# Reshaping a nanobody against a Streptomyces SH3b domain-containing protein

The surface covered by this nanobody, on an SH3b domain-containing protein from Streptomyces, was a patch of short strands and neighbouring loops. It offered aromatic side chains to lean against and backbone groups open to hydrogen bonding.

Target sequence: MSIRKAAAALVATAALTLGALATTPSLAAADSEGQKAQAAPAAPAGQANPYPYRGKVLGNSVVYKRAKPTTRSDILGWADSGTIVRIQCKVIGQNVLGNNRWYRVPVRGGGYGYMSARYVLNLDRIPFCRP

Starting nanobody: QLQLQESGPGLVKPSETLSLTCTVSGGSISSGIYFWGWIRQPPGKGLEWIGHIIPSGSARYNPSLENRVTISVDTSKNQFSLKLSSVTAADTAVYYCARAVPVNPIRLTVKFDYRGQGTLVTVSS

This is the structural model for those sequences.
């Protein structure tokens, strides 16, 4: 308990600073299969493009890109709210507020990560990833 | 025991670049779900968040500083760094490196749970 007390003081100060700059999330999104926010027809052929589908990041902040489709995996990056992310496919993963879908997206430096579909509005119909 | 240690010049001339390094011991920058960041406290003022970075190299900065600040990570040396360009007397402060954790598991809001002892950087002719 002793050593962690100094870290707790930093936590309070940092939270106040970030709170002044951060925005609150406004709306949650779900995969279009379960919602009325149905996107346009399936994305055009993008076979040479590994991320042919689009999603809009929702809310007033950022959404993490995770190493696995869970909130317990490493954070590999994030996407800013209001921006378009490119999506390869979707998987079933951890349920986040009623939505168990996660979108596979590119990360800085190569490779991919996962974003919870709870916070990404699909603009195209997104297929499940193949094994 | 996790320890963070700031190093770098304590005196920087106006218009030059302030450069600091944080060395992490008792833990690894490349593991876990931690963010690594910089905060500062100008004389007589509260703490100000500068920015933070993750091992992949993705960083986020205080909007008031983002056109002058770069944070970098070197996982092989277990270090991360701060560069703040075009400094003025207003950049005189005690600078701390720190570790942070997400407050929200999905969205970026962080809190700092460890920091170094701090190093005074004075911007003066």
């Amino acid at each position: 308990m002793s050593i962690r007390k100094a870290a707790a003081a930093l936590v309070a100060t940092a939270a106040l600073t970030l709170g002044a700059l951060a925005t609150t999330p406004s709306l949650a999104a779900a995969d279009s299969e379960g919602q009325k926010a149905q996107a346009a027809p399936a994305a055009p052929a993008g076979q040479a493009n590994p991320y042919p589908y689009r999603g809009k990041v929702l809310g007033n902040s950022v959404v993490y890109k995770r190493a696995k489709p869970t909130t317990r995996s490493d954070i590999l990056g994030w996407a800013d709210s209001g921006t378009i992310v490119r999506i390869q496919c979707k998987v079933i993963g951890q349920n986040v507020l009623g939505n168990n879908r996660w979108y596979r997206v590119p990360v800085r430096g190569g490779g991919y990560g996962y974003m919870s579909a709870r916070y990404v509005l699909n603009l195209d119909r997104i297929p499940f990833c193949r094994p | 025991q996790l320890q963070l240690q700031e190093s770098g010049p304590g005196l920087v001339k106006p218009s030059e670049t302030l450069s600091l390094t944080c060395t992490v011991s008792g833990g690894s920058i490349s593991s876990g779900i931690y963010f690594w960041g910089w905060i500062r406290q100008p004389p007589g003022k509260g703490l100000e968040w500068i920015g933070h970075i993750i091992p992949s190299g993705s960083a986020r900065y205080n909007p008031s500083l983002e056109n002058r600040v770069t944070i970098s990570v070197d996982t092989s040396k277990n270090q991360f760094s701060l560069k703040l360009s075009s400094v003025t007397a207003a950049d005189t402060a005690v600078y701390y490196c720190a570790r942070a954790v997400p407050v929200n598991p999905i969205r970026l809001t962080v809190k700092f749970d460890y920091r170094g002892q701090g190093t005074l950087v004075t911007v003066s002719s």

All structures and effects on binding described here were computed, and none was tested by experiment. Residues are numbered sequentially along each chain, not by an antibody scheme.

At the start, the binder's Phe35 in CDR1 lay against target Tyr64, Ile75 and Trp78. Its CDR2 residues Ile54, Ser58 and Arg60 gathered around the same tryptophan. CDR3 ran along the strand carrying target Tyr64, to which binder Ile106 made a backbone-to-backbone hydrogen bond. Each candidate was built on the best design so far, called the parent, and compared with it.

## 1. R107A

The candidate carrying R107A was predicted to bind more weakly than the parent. In CDR3, Arg107 had rested on target Ser61 and hydrogen-bonded to the backbone of target Leu58, while its own backbone bonded to target Tyr64. With alanine, the binder could not be placed reliably. A methyl group may have been too small for this site, and the parent was kept.

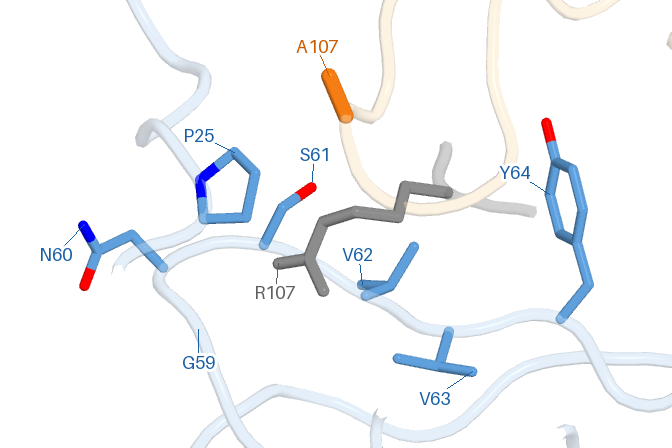
R107A laid onto the parent's pose, with the old side chain in gray, the new one in orange and target residues, including Ser61 and Tyr64, in blue. In every panel, a dashed line is a polar contact in that particular model; some don't hold up in repeat predictions, and the text doesn't count them.

## 2. P105E+F112V

With P105E+F112V in CDR3, the target was expected to find the binder an essentially unchanged partner. Glu105 formed a salt bridge with target Arg66 and a backbone hydrogen bond with target Tyr64, while position 112 had no lasting contact before or after. However, the binder moved, losing the bonds from its Ile106 to target Tyr64 and from its Ser56 to target Leu76. Gains and losses may have cancelled, and neither replacement was retained.

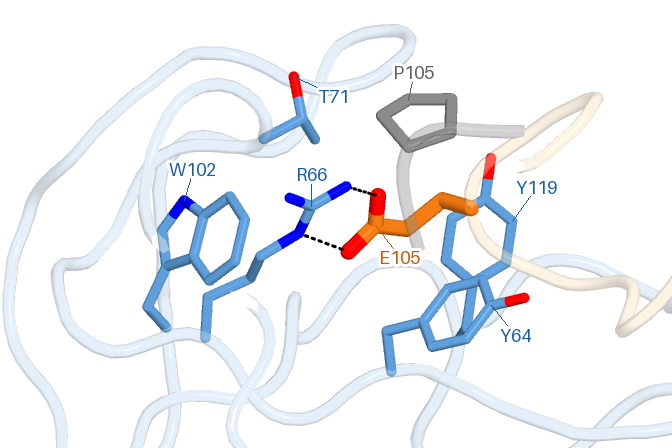
P105E near target Tyr64, Arg66 and Thr71, with the parent laid onto the new pose.

## 3. S58E+R107T

Following S58E+R107T, the binder was modelled to hold the target about as tightly as the parent did. Glu58 in CDR2 kept serine's contact with target Trp78, added a hydrogen bond to it and reached target Gly77. Thr107 preserved the backbone bond to target Tyr64 but gave up arginine's other contacts. In the altered pose, binder Ile54 also left target Ile75. The trade appeared even, and the parent stayed.

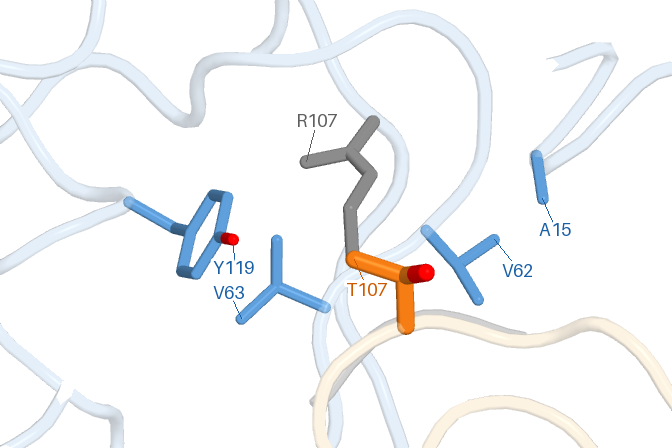
R107T near target Val62, Val63 and Tyr119, with the parent laid onto the new pose.

## 4. I54V

When I54V was introduced, the parent was roughly matched in predicted binding. Ile54 had touched target Ile75, Leu76 and Trp78, whereas valine, one carbon smaller, reached only the tryptophan. Nearby, binder Ser56 settled against target Leu76 and binder Ser58 bonded to that leucine's backbone, which may have compensated. The candidate did not displace the parent.

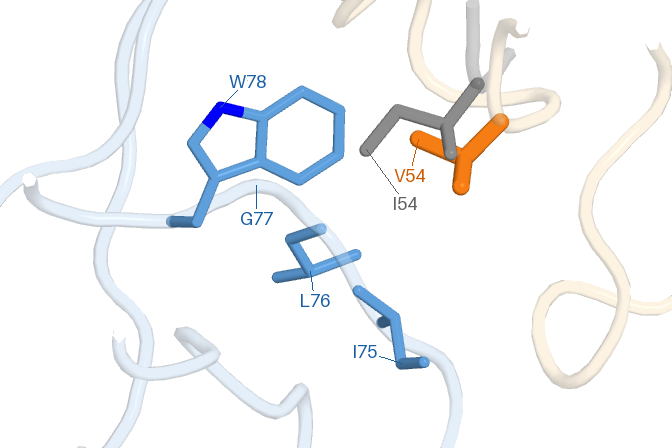
I54V beside target Ile75, Leu76, Gly77 and Trp78.

## 5. I33K+I54E

Evaluation of I33K+I54E gave weaker computed binding than the parent's. Ile33 in CDR1 had only grazed target Ser73, Asp74 and Ile75, while Ile54 had occupied a largely nonpolar patch. No dependable pose emerged, so the new contacts were unknown. Stripping water from a glutamate to press it against such a patch is generally costly, making I54E a plausible cause, though the pair did not isolate it. Both replacements were set aside.

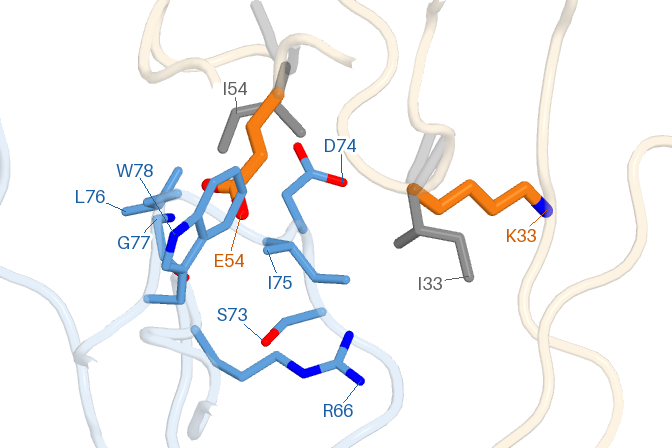
I54E and I33K laid onto the parent's pose, near target Asp74, Ile75, Leu76 and Trp78.

## 6. R107L+K111S

Engineering R107L+K111S into CDR3 gave the target a partner of much the same predicted affinity. The pose moved, with Leu107 still against target Ser61 but lacking the hydrogen bonds seen with arginine. Ser111 brushed target Ala8, where lysine had made no stable contact. The parent was kept, but the result suggested that position 107 did not require a positive charge.

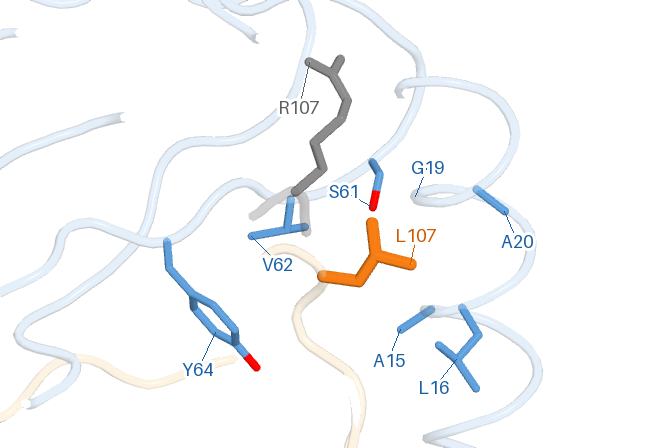
R107L near target Ser61, Val62 and Tyr64.

## 7. I33L+R107I

After I33L+R107I, the nanobody was expected to bind about as tightly as the parent. In a shifted pose, Leu33 skimmed target Arg72, Ser73 and Asp74, remaining as peripheral as isoleucine had been. Ile107 made only glancing contact with target Ser61, Val62 and Tyr64. Arginine's bond to target Leu58 again seemed dispensable, and the parent remained in place.

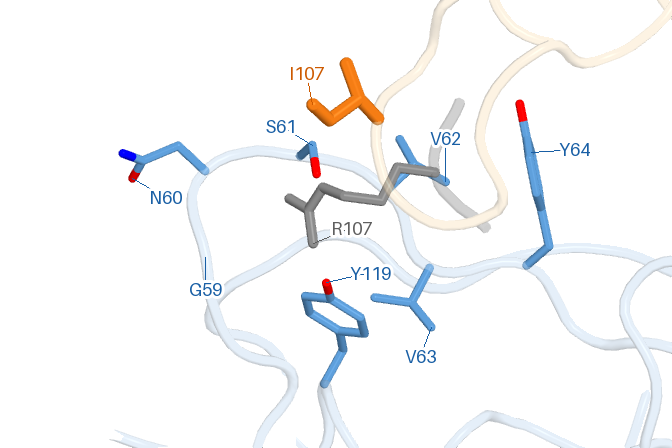
R107I near target Ser61, Val62, Tyr64 and Tyr119.

## 8. R107S+K111P+F112Y

Set against R107S+K111P+F112Y, the parent was predicted to be the better binder. The candidate had no trustworthy placement on the target, and of these CDR3 positions only 107 had been in steady contact before. Serine, like alanine, may have been too small there. Proline also restricts the backbone and could have distorted the loop. The effects could not be separated, and the candidate was dropped.

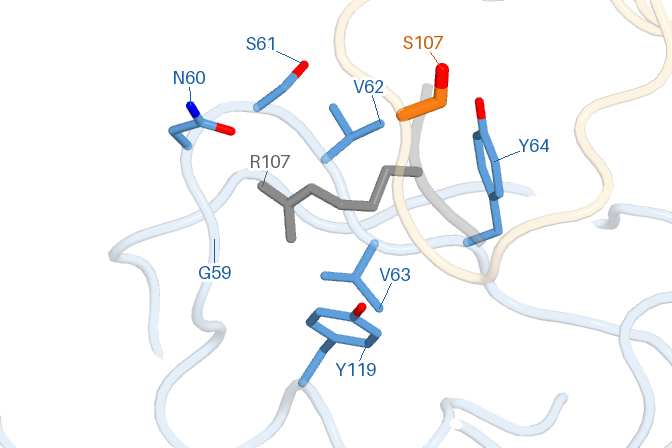
R107S with target Asn60, Ser61, Tyr64 and Tyr119.

## 9. R107I+F112Y

The R107I+F112Y candidate was computed to bind far more strongly than the parent. The binder repositioned, and Ile107 nestled against target Ser61 and Tyr119, whose aromatic ring is a suitable neighbour for a branched hydrocarbon. Tyr112 lightly touched target Thr13, whereas phenylalanine had lacked a lasting contact.

Neither replacement could take sole credit, since each had appeared in another combination without a gain. Together they may have favored a better seating of CDR3, although the contacts hardly explained so large an effect. This candidate became the parent.

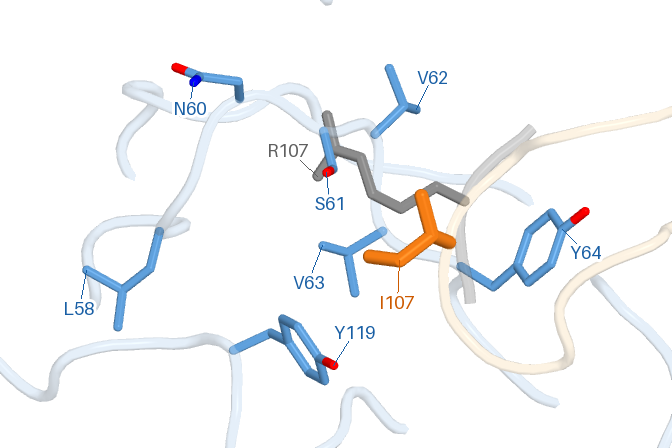
R107I among target Leu58, Ser61, Tyr64 and Tyr119.

## 10. S58H+P105F

With S58H+P105F, the target was predicted to find the binder a much looser partner. His58 kept the contact with target Trp78, hydrogen-bonded to it and extended to target Gly77 and Arg108. Phe105, like proline, met target Thr71 and bonded through its backbone to target Arg66. These contacts did not explain the decline, though the pose shifted and the added bulk may have been awkward to accommodate. Neither replacement was carried forward.

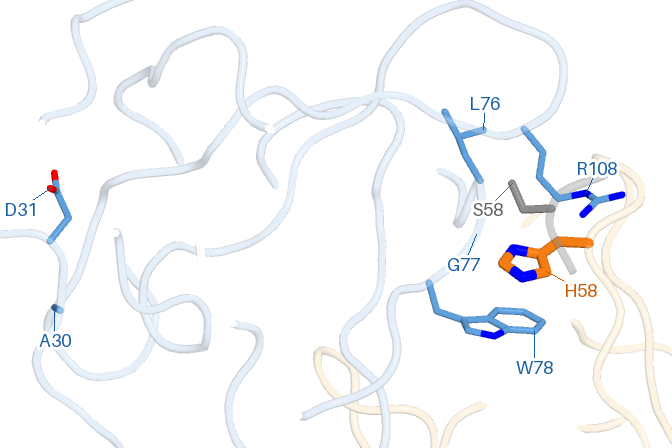
S58H beside target Gly77, Trp78 and Arg108.

## 11. I33K

Following I33K, the binder was modelled to grip the target more tightly. In this parent, Ile33 had no persistent contact, while lysine just reached target Asp74. The pose changed, and binder Gly32 lost a backbone hydrogen bond that the parent had made with target Ile75.

Lysine tolerates water well and may have been attracted to the aspartate, although no salt bridge was seen. I33K was kept. Its success alone also cast more suspicion on I54E in candidate 5, allowing for the different parent.

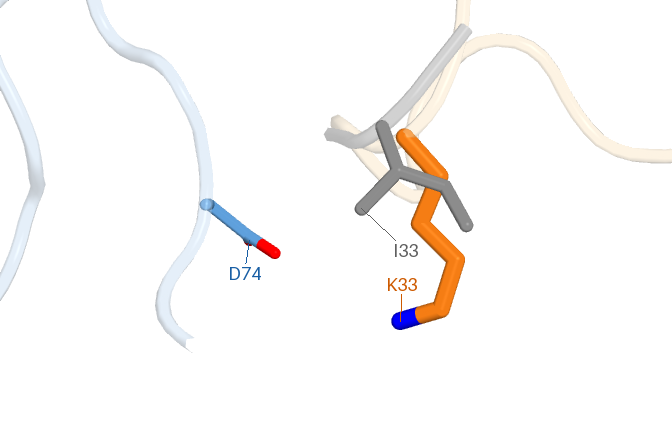
I33K near target Asp74.

## 12. S58Y+L108P

When S58Y+L108P was introduced, the parent remained by far the better predicted binder. Tyr58 stayed on target Trp78 and added hydrogen bonds to target Lys65 and the backbone of target Arg108. In CDR3, however, Leu108 had lain against target Val62, Tyr64 and Trp78 and paired its backbone with that of the valine. Pro108 merely touched target Ser61 and Val62.

As the binder moved, its Gly32 regained the bond to target Ile75, but its Ile106 lost the bond to target Tyr64 and its Arg60 lost a salt bridge to target Asp80. Proline has no amide hydrogen to donate, so disrupted backbone pairing was a likely cause, though the bulky tyrosine may have contributed. The candidate was discarded.

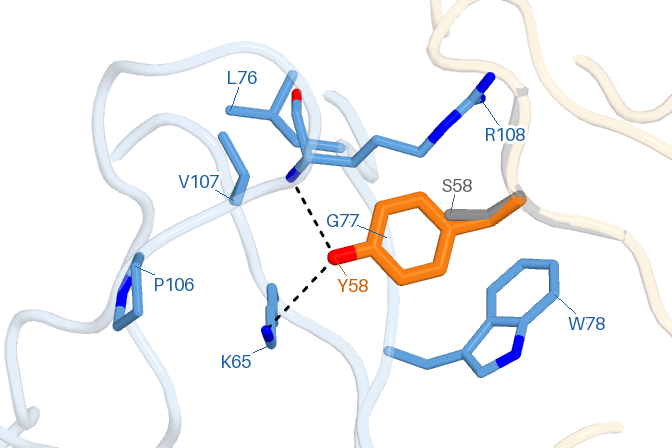
S58Y near target Lys65, Trp78 and Arg108, with the parent laid onto the new pose.

## 13. V103L+T109K+K111R

Evaluation of V103L+T109K+K111R gave stronger computed binding than the parent's. Of these CDR3 positions, only 109 touched the target: threonine had grazed target Tyr64, and the longer lysine lay against target Thr17. The pose shifted, and binder Pro102 came away from target Tyr64. The contacts did not settle which replacement helped, and all three passed into the new parent.

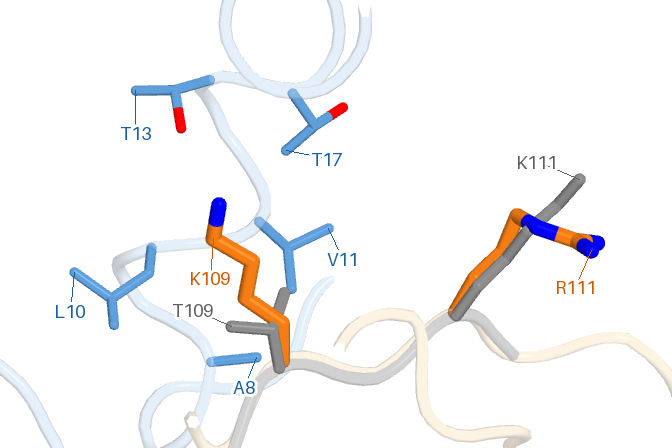
T109K and K111R with target Ala8, Leu10, Thr13 and Thr17, the parent being laid onto the new pose.

## 14. I54Q

Engineering I54Q into CDR2 gave the target a far looser partner in the prediction. Ile54 had still been covering target Ile75, Leu76 and Trp78, and with glutamine no reliable pose was found. Because glutamine is polar but neutral, this single replacement suggested that the patch disfavored polarity even without a charge. The parent was kept.

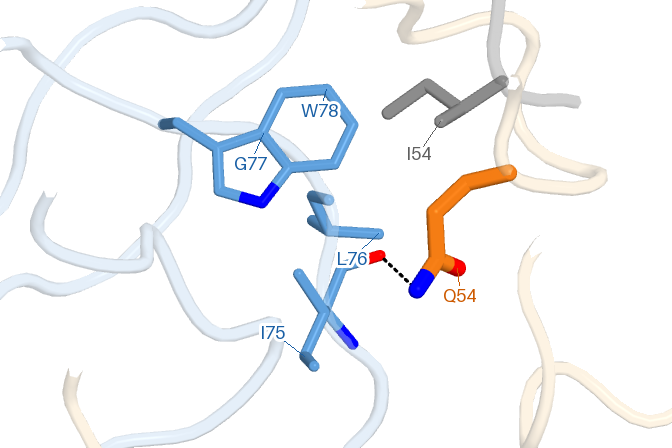
I54Q with target Ile75, Leu76 and Trp78.

## 15. I54V+A100G

After I54V+A100G, the nanobody was expected to bind more tightly than the parent. Val54 again retained only target Trp78 from isoleucine's contacts, and position 100 in CDR3 had no stable contact in either form. In the adjusted pose, binder Gly32 recovered its backbone bond with target Ile75, while binder Arg60 came against target Lys5 despite their like charges.

I54V alone had made little difference in an earlier parent, so the gain may have depended on glycine's flexibility or on the intervening replacements. Both changes were kept.

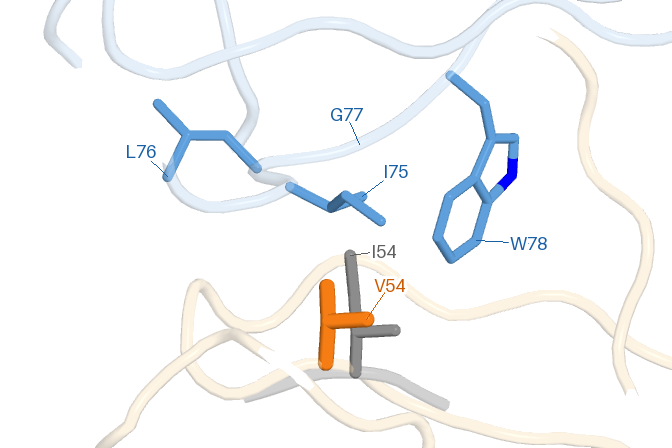
I54V near target Ile75, Leu76, Gly77 and Trp78.

## The resulting design

Candidate 15 was the best design overall and was predicted to bind far better than the starting nanobody, with a confidently modelled interface. It carried I33K+I54V+A100G+V103L+R107I+T109K+K111R+F112Y.

Final sequence: QLQLQESGPGLVKPSETLSLTCTVSGGSISSGKYFWGWIRQPPGKGLEWIGHIVPSGSARYNPSLENRVTISVDTSKNQFSLKLSSVTAADTAVYYCARGVPLNPIILKVRYDYRGQGTLVTVSS

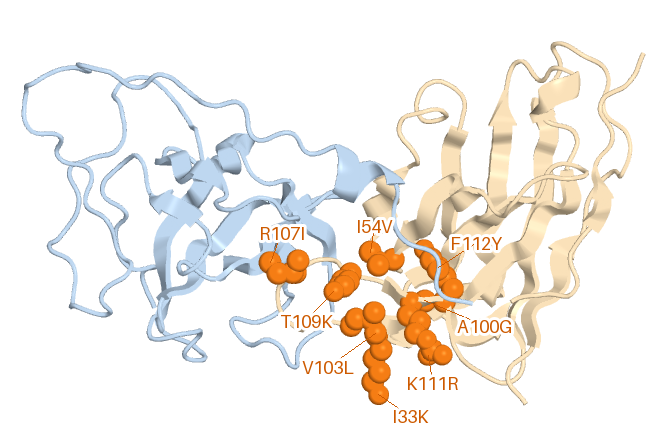
The whole final complex, with the target in pale blue, the binder in pale orange and the side chains that differ from the start as orange spheres.

## What this target wants from a binder

The predictions favored a CDR3 that paired with the target's strand, with binder Ile106 and Leu108 bonded backbone to backbone with target Tyr64 and Val62, respectively. Their hydrophobic side chains covered the adjoining surface. Between them, isoleucine at 107 was favored when accompanied by binder Tyr112.

Target Trp78 was the other centre, surrounded by binder Phe35, His52, Val54, Ser58, Arg60 and Leu108. Here the models preferred a branched, nonpolar residue at binder position 54. Small serines at 56 and 58 bonded to the backbone of target Leu76, and binder Arg60 paired with target Asp80. At the rim, lysine suited binder position 33, near target Asp74. The binder's framework residues Ile39, Leu47 and Trp49 met the target's N-terminus, although no replacement tested them.

The predictions argued against polar or acidic residues at binder position 54 and very small ones at 107. With less certainty, because these came in combinations, they also disfavored proline at 108 and bulky rings at 58. Extra hydrogen bonds did not guarantee a predicted gain, and the favored designs preserved both the CDR3 backbone pairing and the nonpolar cover over target Trp78.